Side-chain changes in a nanobody designed against an AlpA family regulator

The target was an AlpA family phage regulatory protein from Eubacteriales.

Target sequence: MEYPKKVMNKKELLDMGFTRSYLDRAISVPGQTFAWRMNPANKSSPVMFDTQKFDQWRLREIAVAERARNQRQVVM

Starting nanobody, numbered sequentially rather than by an antibody scheme: EVQLVESGGGLVQAGGSLRLSCAASGSFSDYIAMGWYRQAPGKQRVVVASITSTDVTLYSNSVKGRFTISRDNAKNTVYLQMNSLKPEDTAVYYCWLVLTISLTYWGQGTQVTVSS

In silico complex, binder last:
Amino acid sequence: MEYPKKVMNKKELLDMGFTRSYLDRAISVPGQTFAWRMNPANKSSPVMFDTQKFDQWRLREIAVAERARNQRQVVM
Amino acid sequence: EVQLVESGGGLVQAGGSLRLSCAASGSFSDYIAMGWYRQAPGKQRVVVASITSTDVTLYSNSVKGRFTISRDNAKNTVYLQMNSLKPEDTAVYYCWLVLTISLTYWGQGTQVTVSS
């Protein structure tokens, strides 16, 4: 997936068609290495995304979800 | 644990230049971003510049075109080249390293004083 900028804030990613719930979940993943506060001393500052790292993480999440669906034991 | 050590601060005349350095050491395999903030007496901390571990840079509007942040690829060291300094740039400059969105390490600060 191509991104217009190498670093984007949440608003810019929403404009690309990502949902707020998806981005908020991504930010909250323990150990994620792609999102940080623009001002680390201010929890109200915008969250910034390294789009290269974010897309690599997103593609891994898709692959994990595909494996889980293929091994689905949801009714068991 | 991460330690940050800043250097390069000092007294300089308006229009002059300084180069700040920040070396990160300790036990970590990756980080999200490093950067600088500054704080003048009685003022809020303001982010000046940041650089990601993939070398993407961000600048505050007040320093764009005058300051350049860079990173040594072989080291966890960042530099802030400050050109065309103004008295308004007078502050303590702190290095920071974001390991996770909720875990940031801070340096001790280095004083930059710009005289008119």

All structures and outcomes described here reflect a computed view of the interface, and none was measured in a laboratory.

The first design changed binder Ile32 to Thr and Ala33 to Pro in CDR1, and Thr52 to Ile in CDR2. All three original residues lay against target Trp36, and Ile32 also met target Thr33 and Ala35. The predicted effect was strongly negative. No reliable binding pose emerged, possibly because the surface fitted around Trp36 was distorted, although no single change could be blamed.

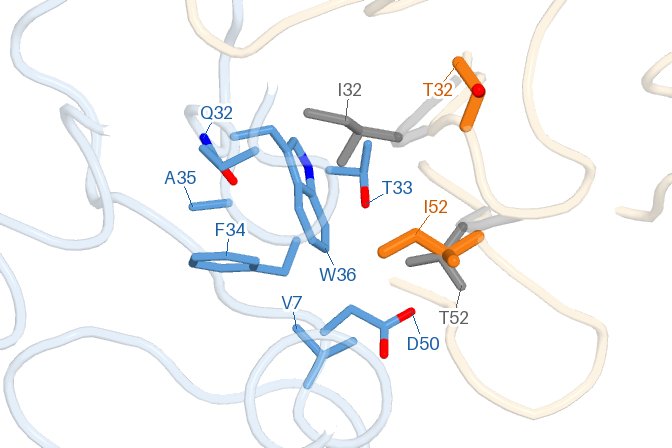
Thr52 to Ile and Ile32 to Thr, overlaid on the earlier pose, with old side chains gray, new ones orange and target residues, including Thr33 and Trp36, blue. Only one of the repeated predictions is pictured each time, with dashes for its possible hydrogen bonds; a bond that most other predictions lack is treated as absent in the text.

The next design changed Thr57 to Pro in the starting binder, at a CDR2 position without a consistent target contact. Predicted binding was improved, and this design became the incumbent. Proline made no steady contact either, so contacts did not explain the gain. Its ring restricts the backbone and may have steadied binder Val56 and Leu58, which both rested on target Val7.

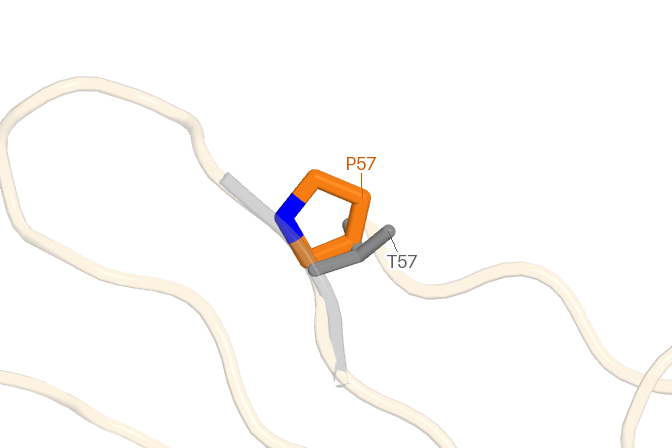
Thr57 to Pro, with no target residue near enough to draw.

On that background, binder Ile32 was changed to Leu, Thr52 to Asn and Leu58 to Phe. The first two had bordered target Trp36, and the third target Val7. Predicted binding was greatly reduced. Asn52 formed a hydrogen bond to target Asp50, but Leu32 did not reach target Ala35, and Phe58 met target Met38 instead of Val7. The added bond apparently could not offset the disturbed packing.

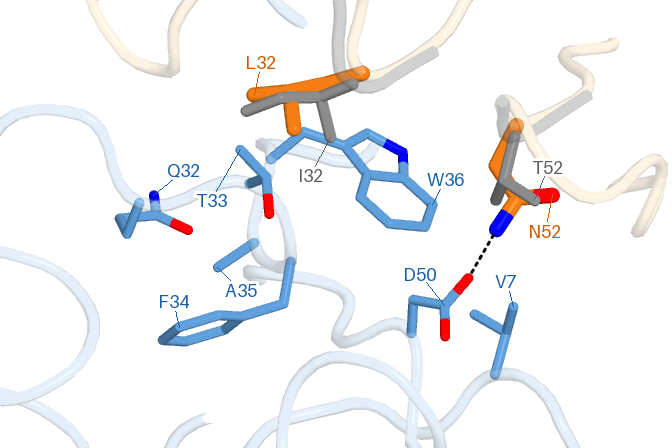
Ile32 to Leu and Thr52 to Asn near target Thr33, Ala35, Trp36 and Asp50.

Binder Ala33, which sat against target Trp36, was then changed to Gly alone. This was predicted to be highly damaging. Glycine kept no steady contact, suggesting that the alanine methyl group supplied important packing against the indole ring; a more flexible backbone may have added to the cost.

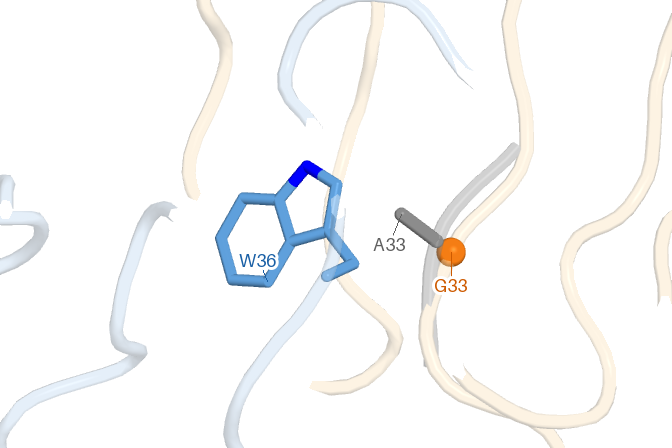
Ala33 to Gly beside target Trp36.

Another design changed binder Tyr31 to Asn, Ser53 to Asp and Thr54 to Ile. Tyr31 had grazed target Lys53, Ser53 had hydrogen-bonded to it, and Thr54 had leaned on it while bonding to target Asp50. The combination was predicted to diminish binding sharply. Asp53 formed a salt bridge with Lys53 but lay near the likewise negative Asp50, and binder Asp30 lost its own bridge to that lysine. Ile54 had no hydroxyl to offer Asp50. Charge repulsion and lost polar pairing were both plausible causes.

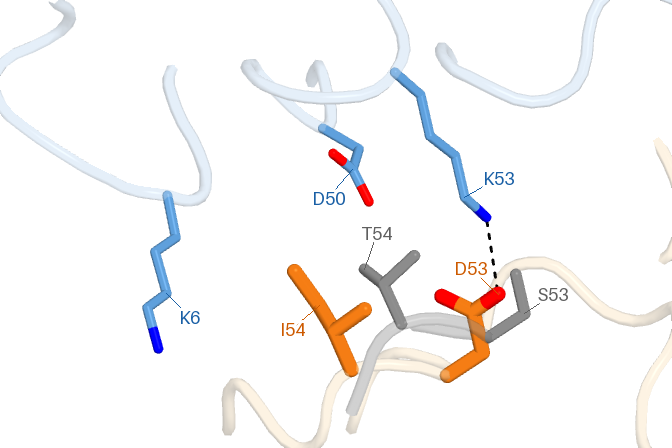
Ser53 to Asp and Thr54 to Ile with target Lys6, Asp50 and Lys53.

Binder Tyr31 to Phe was paired with Leu103 to Arg in CDR3. The tyrosine had only brushed target Lys53, and the leucine had no regular partner. Predicted binding was essentially unchanged, and the incumbent stayed. Phe31 kept the light touch and Arg103 found no partner, consistent with both side chains being peripheral.

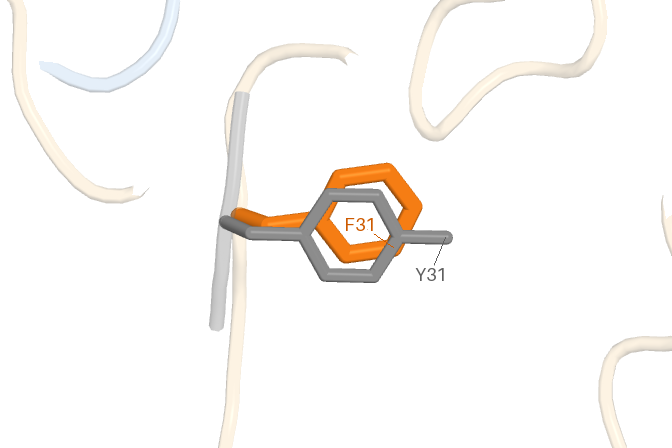
Tyr31 to Phe, with no target residue close enough to show.

Next came binder Ile32 to Leu, Ala33 to Ser and Ser53 to Asp, replacing two neighbors of target Trp36 and a hydrogen-bond partner of target Lys53. The predicted effect was severely negative. The nanobody could not be placed with confidence. Added polarity beside the indole or an acid near target Asp50 may have contributed.

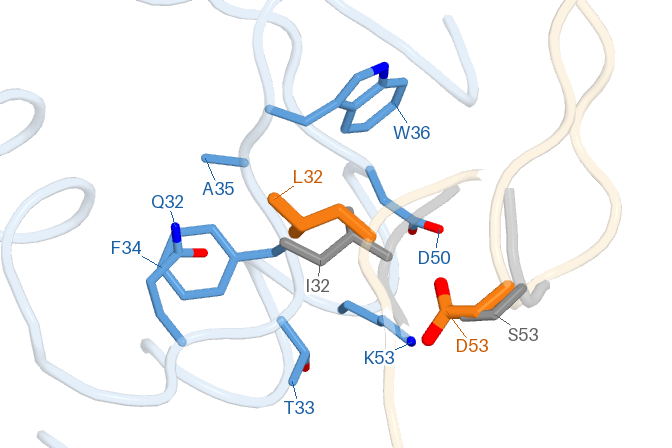
Ile32 to Leu and Ser53 to Asp, overlaid on the earlier pose near target Trp36, Asp50 and Lys53.

Binder Tyr31 to Phe, at the fringe of target Lys53, was then combined with Leu99 to Val, at a CDR3 position lacking steady contact. The pair was predicted to be tolerated, without displacing the incumbent. Contacts stayed as they were, suggesting that the tyrosine hydroxyl and the longer leucine contributed little.

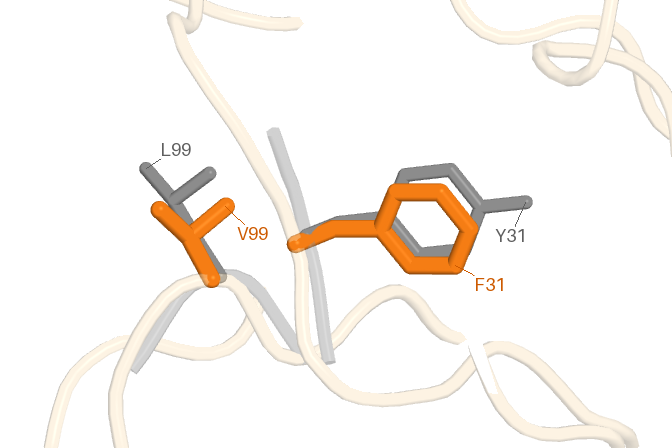
Tyr31 to Phe and Leu99 to Val, with no target residue within drawing range.

A single change, Thr52 to Phe, replaced a binder residue lying against target Trp36. Predicted binding was much reduced. No dependable pose remained, probably because a phenyl ring was too large for the space between target Trp36 and Asp50.

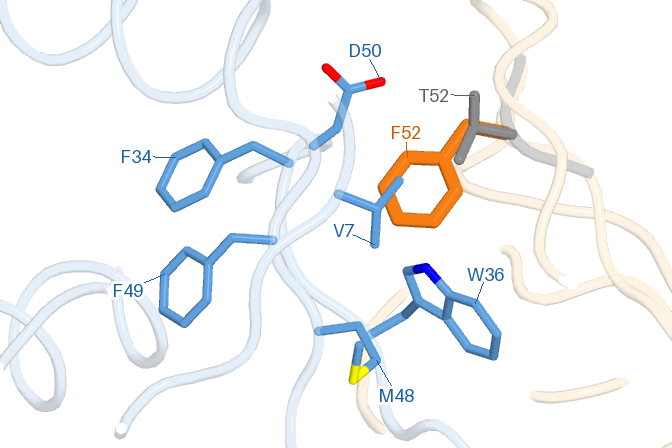
Thr52 to Phe among target Val7, Trp36, Met48 and Asp50.

The following design changed binder Ala33 to Ile, Leu58 to Pro and Trp96 to Asp. These residues had contacted target Trp36, Val7 and Pro40, respectively. The set was predicted to diminish binding. Ile33 still met Trp36, but Pro58 had no steady contact and Asp96 only skimmed Pro40. New contacts from binder Tyr37 and Arg45 around target Asn39 apparently did not repay the lost hydrophobic packing.

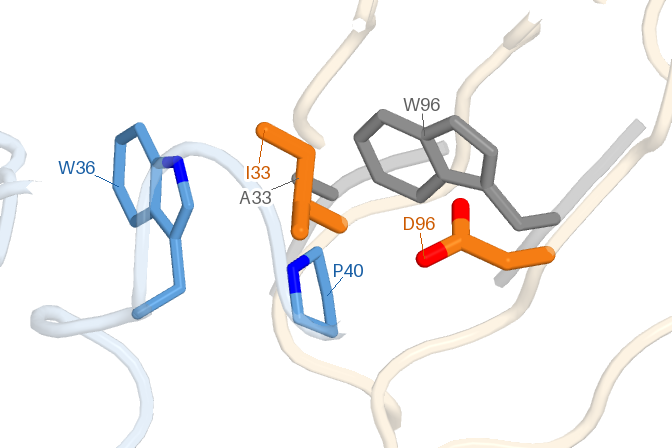
Ala33 to Ile and Trp96 to Asp with target Trp36 and Pro40.

Binder Ile32, which spanned target Thr33, Ala35 and Trp36, was shortened to Val. The predicted effect was about neutral, and the change was not kept. Val32 gave up Ala35, while binder Asp30 gained a hydrogen bond to target Thr33 and the backbone of binder Tyr31 gained one to target Lys53. These gains may have balanced the lost packing.

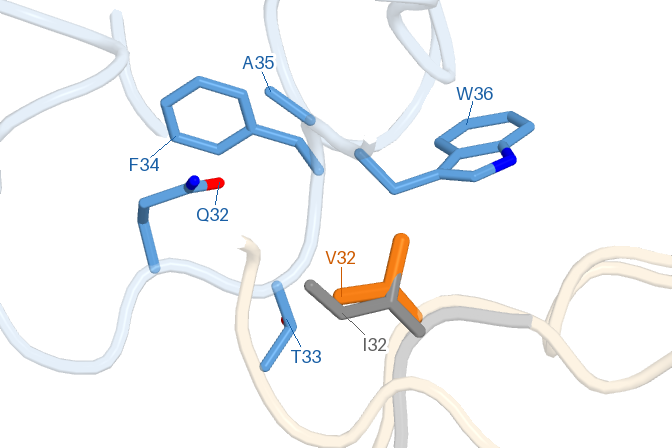
Ile32 to Val beside target Thr33, Ala35 and Trp36.

The same binder residue, Ile32, was next changed to Ala, together with Leu99 to Val, where the leucine had no steady contact. This pair was predicted to boost binding and became the incumbent. Ala32 retained target Thr33 and Trp36, Val99 lightly touched target Gln32 and Thr33, and the two hydrogen bonds seen with Val32 reappeared. A smaller residue at position 32 may have let CDR1 settle against the target, though the alanine was not tested alone.

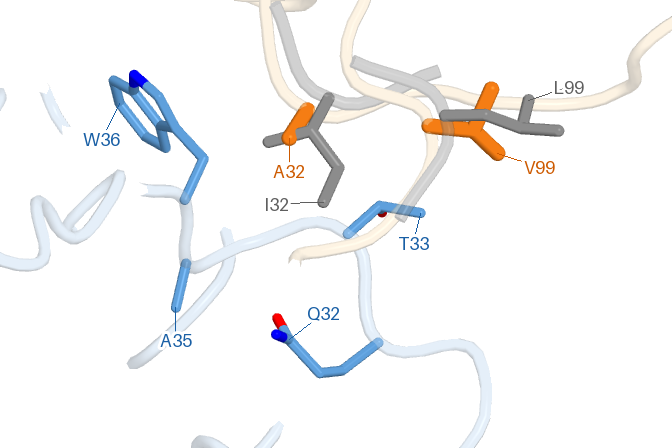
Ile32 to Ala and Leu99 to Val with target Gln32, Thr33, Ala35 and Trp36.

The new incumbent received Ala33 to Val, Thr54 to Ser and Val98 to Ile. Ala33 and Val98 had both adjoined target Trp36, Val98 also reaching target Pro40, while Thr54 had engaged target Asp50 and Lys53. Although chemically conservative, the changes were predicted to be very damaging. No trustworthy pose was found; enlarging two neighbors of Trp36 at once may have crowded it.

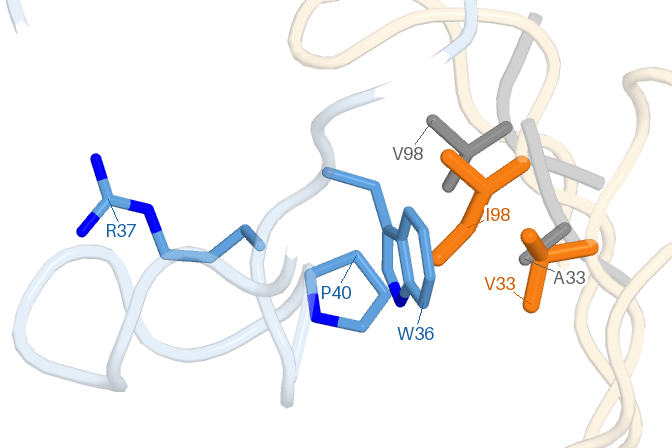
Val98 to Ile and Ala33 to Val near target Trp36, Arg37 and Pro40.

A further design changed binder Ser29 to Asp, Tyr31 to Phe and Ser102 to Gly. Neither serine had a steady contact, and Tyr31 had bonded to target Lys53 through its backbone. The set was predicted to be advantageous, and all three changes were carried forward. Phe31 kept the backbone bond, while Asp29 and Gly102 had no regular partners. In CDR3, Thr100 gained a hydrogen bond to the backbone of target Gln32, and Ile101 exchanged target Ile27 and Val47 for Ala35. Glycine may have allowed this loop to readjust, but its contribution was not isolated.

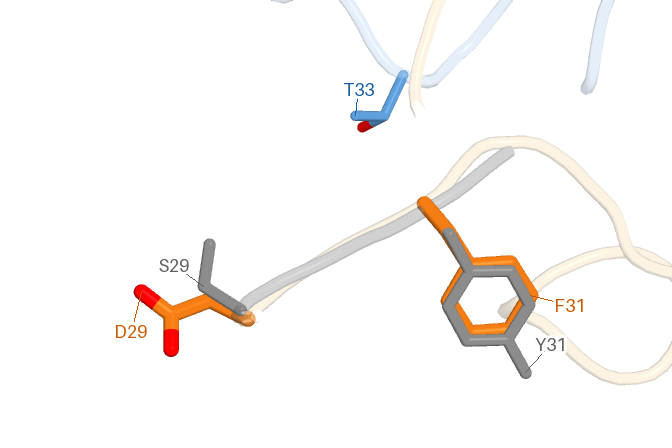
Tyr31 to Phe and Ser29 to Asp with target Thr33.

Binder Phe31 was then returned to Tyr and Ala32 changed to Thr, at positions contacting target Lys53 and target Thr33 and Trp36, respectively. Predicted binding was about the same, so the incumbent remained. The backbone bond survived, and Thr32 additionally reached target Phe34 and Ala35. A small branched residue evidently fitted here, but more contacts did not make a better design.

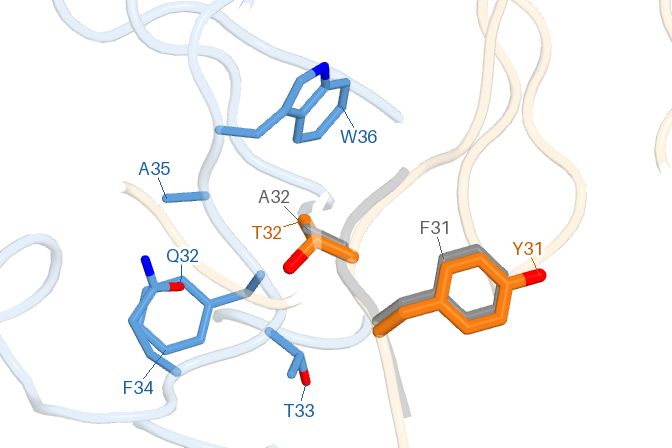
Ala32 to Thr and Phe31 to Tyr along target Gln32 through Trp36.

Another design changed binder Phe31 to Arg, Ser53 to Asn and Thr104 to Tyr. The first two had hydrogen-bonded to target Lys53, and Thr104 had glanced off target Pro40. A large negative effect was predicted. Both bonds to Lys53 disappeared, and Tyr104 covered target Pro40 and Ala41 while binder Trp106 lost those same contacts. The tyrosine thus seemed only to replace existing packing, and arginine may have been unwelcome near the positive lysine.

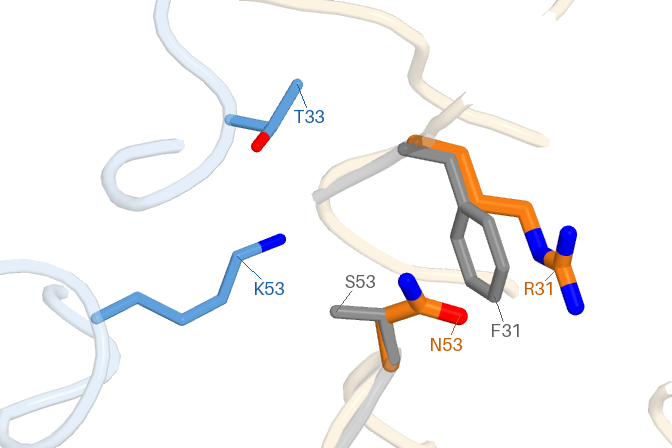
Phe31 to Arg and Ser53 to Asn near target Thr33 and Lys53.

Binder Asp30 to Tyr, Ala33 to Tyr and Val98 to Trp were introduced together. Asp30 had bonded to target Thr33 and Lys53, and the other two had flanked target Trp36. Predicted binding was drastically reduced. The complex had no reliable arrangement, plausibly because large rings crowded Trp36 and the salt bridge to Lys53 was no longer possible.

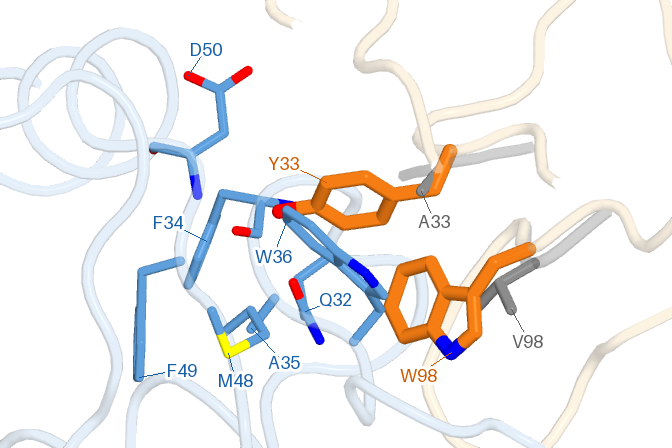
Val98 to Trp and Ala33 to Tyr, overlaid on the earlier pose near target Phe34, Trp36 and Met48.

Binder Ala32, resting on target Thr33 and Trp36, was changed to Tyr alone. This was predicted to diminish binding greatly. The nanobody no longer adopted a convincing pose, suggesting that a site able to hold Ala, Val, Thr or Ile lacked room for an aromatic ring.

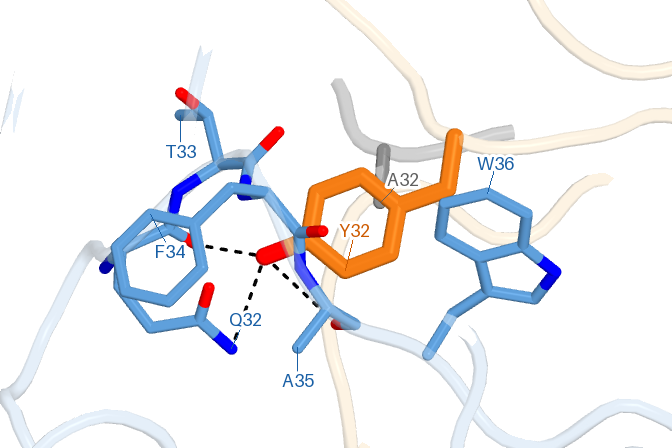
Ala32 to Tyr beside target Thr33, Ala35 and Trp36.

Binder Ala32 to Gln, at that same site, was combined with Thr54 to Val, where the threonine had engaged target Asp50 and Lys53. The predicted effect was strongly negative. Gln32 still met target Thr33 and Trp36, but the hydrogen bonds from binder Asp30 to Thr33 and from binder Phe31 to Lys53 were lost. Val54, shaped like threonine but lacking its hydroxyl, only grazed target Lys6 and Asp50. Either change could have weakened the polar network.

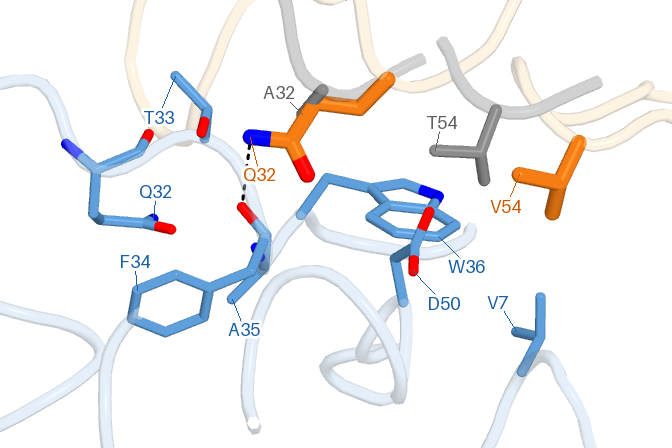
Ala32 to Gln and Thr54 to Val with target Val7, Thr33, Trp36 and Asp50.

The best design overall carried Ser29 to Asp, Tyr31 to Phe, Ile32 to Ala, Thr57 to Pro, Leu99 to Val and Ser102 to Gly. Its predicted binding was greatly improved over the start, and its interface was modelled with confidence.

Final sequence: EVQLVESGGGLVQAGGSLRLSCAASGSFDDFAAMGWYRQAPGKQRVVVASITSTDVPLYSNSVKGRFTISRDNAKNTVYLQMNSLKPEDTAVYYCWLVVTIGLTYWGQGTQVTVSS

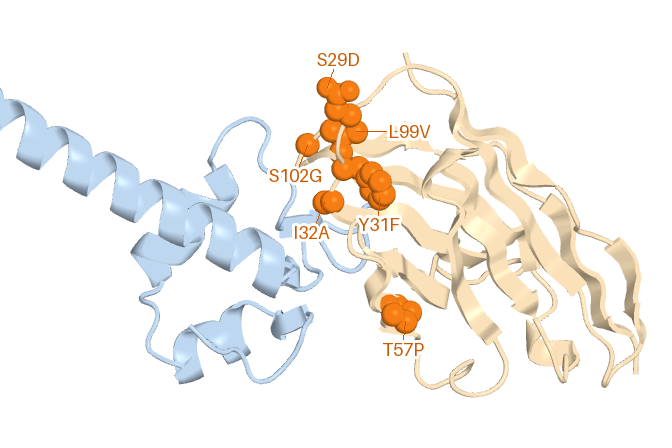
The final complex, with the target pale blue, the binder pale orange and side chains that differ from the start as orange spheres.

Taken together, the predictions favored a close fit around target Trp36, supplied by binder Ala32, Ala33, Thr52, Val98 and Ile101. Position 32 suited compact side chains, and no design that replaced Ala33 or Thr52 matched its incumbent. Beside this core, they favored an acid at binder position 30 for target Lys53 and Thr33, and small hydroxyl-bearing residues at 52 to 54 for target Asp50 and Lys53. Hydrophobic contacts completed the site, with binder Val56 and Leu58 on target Val7, and binder Trp96 and Trp106 on target Pro40. Every improved design included a change at a position with little direct contact, such as proline at 57. The clearest things to avoid in the binder were aromatic rings at 32 or 52 and glycine at 33. On the weaker evidence of combined changes, the predictions also disfavored an acid at 53, a nonpolar residue at 54 and added bulk at 33 and 98.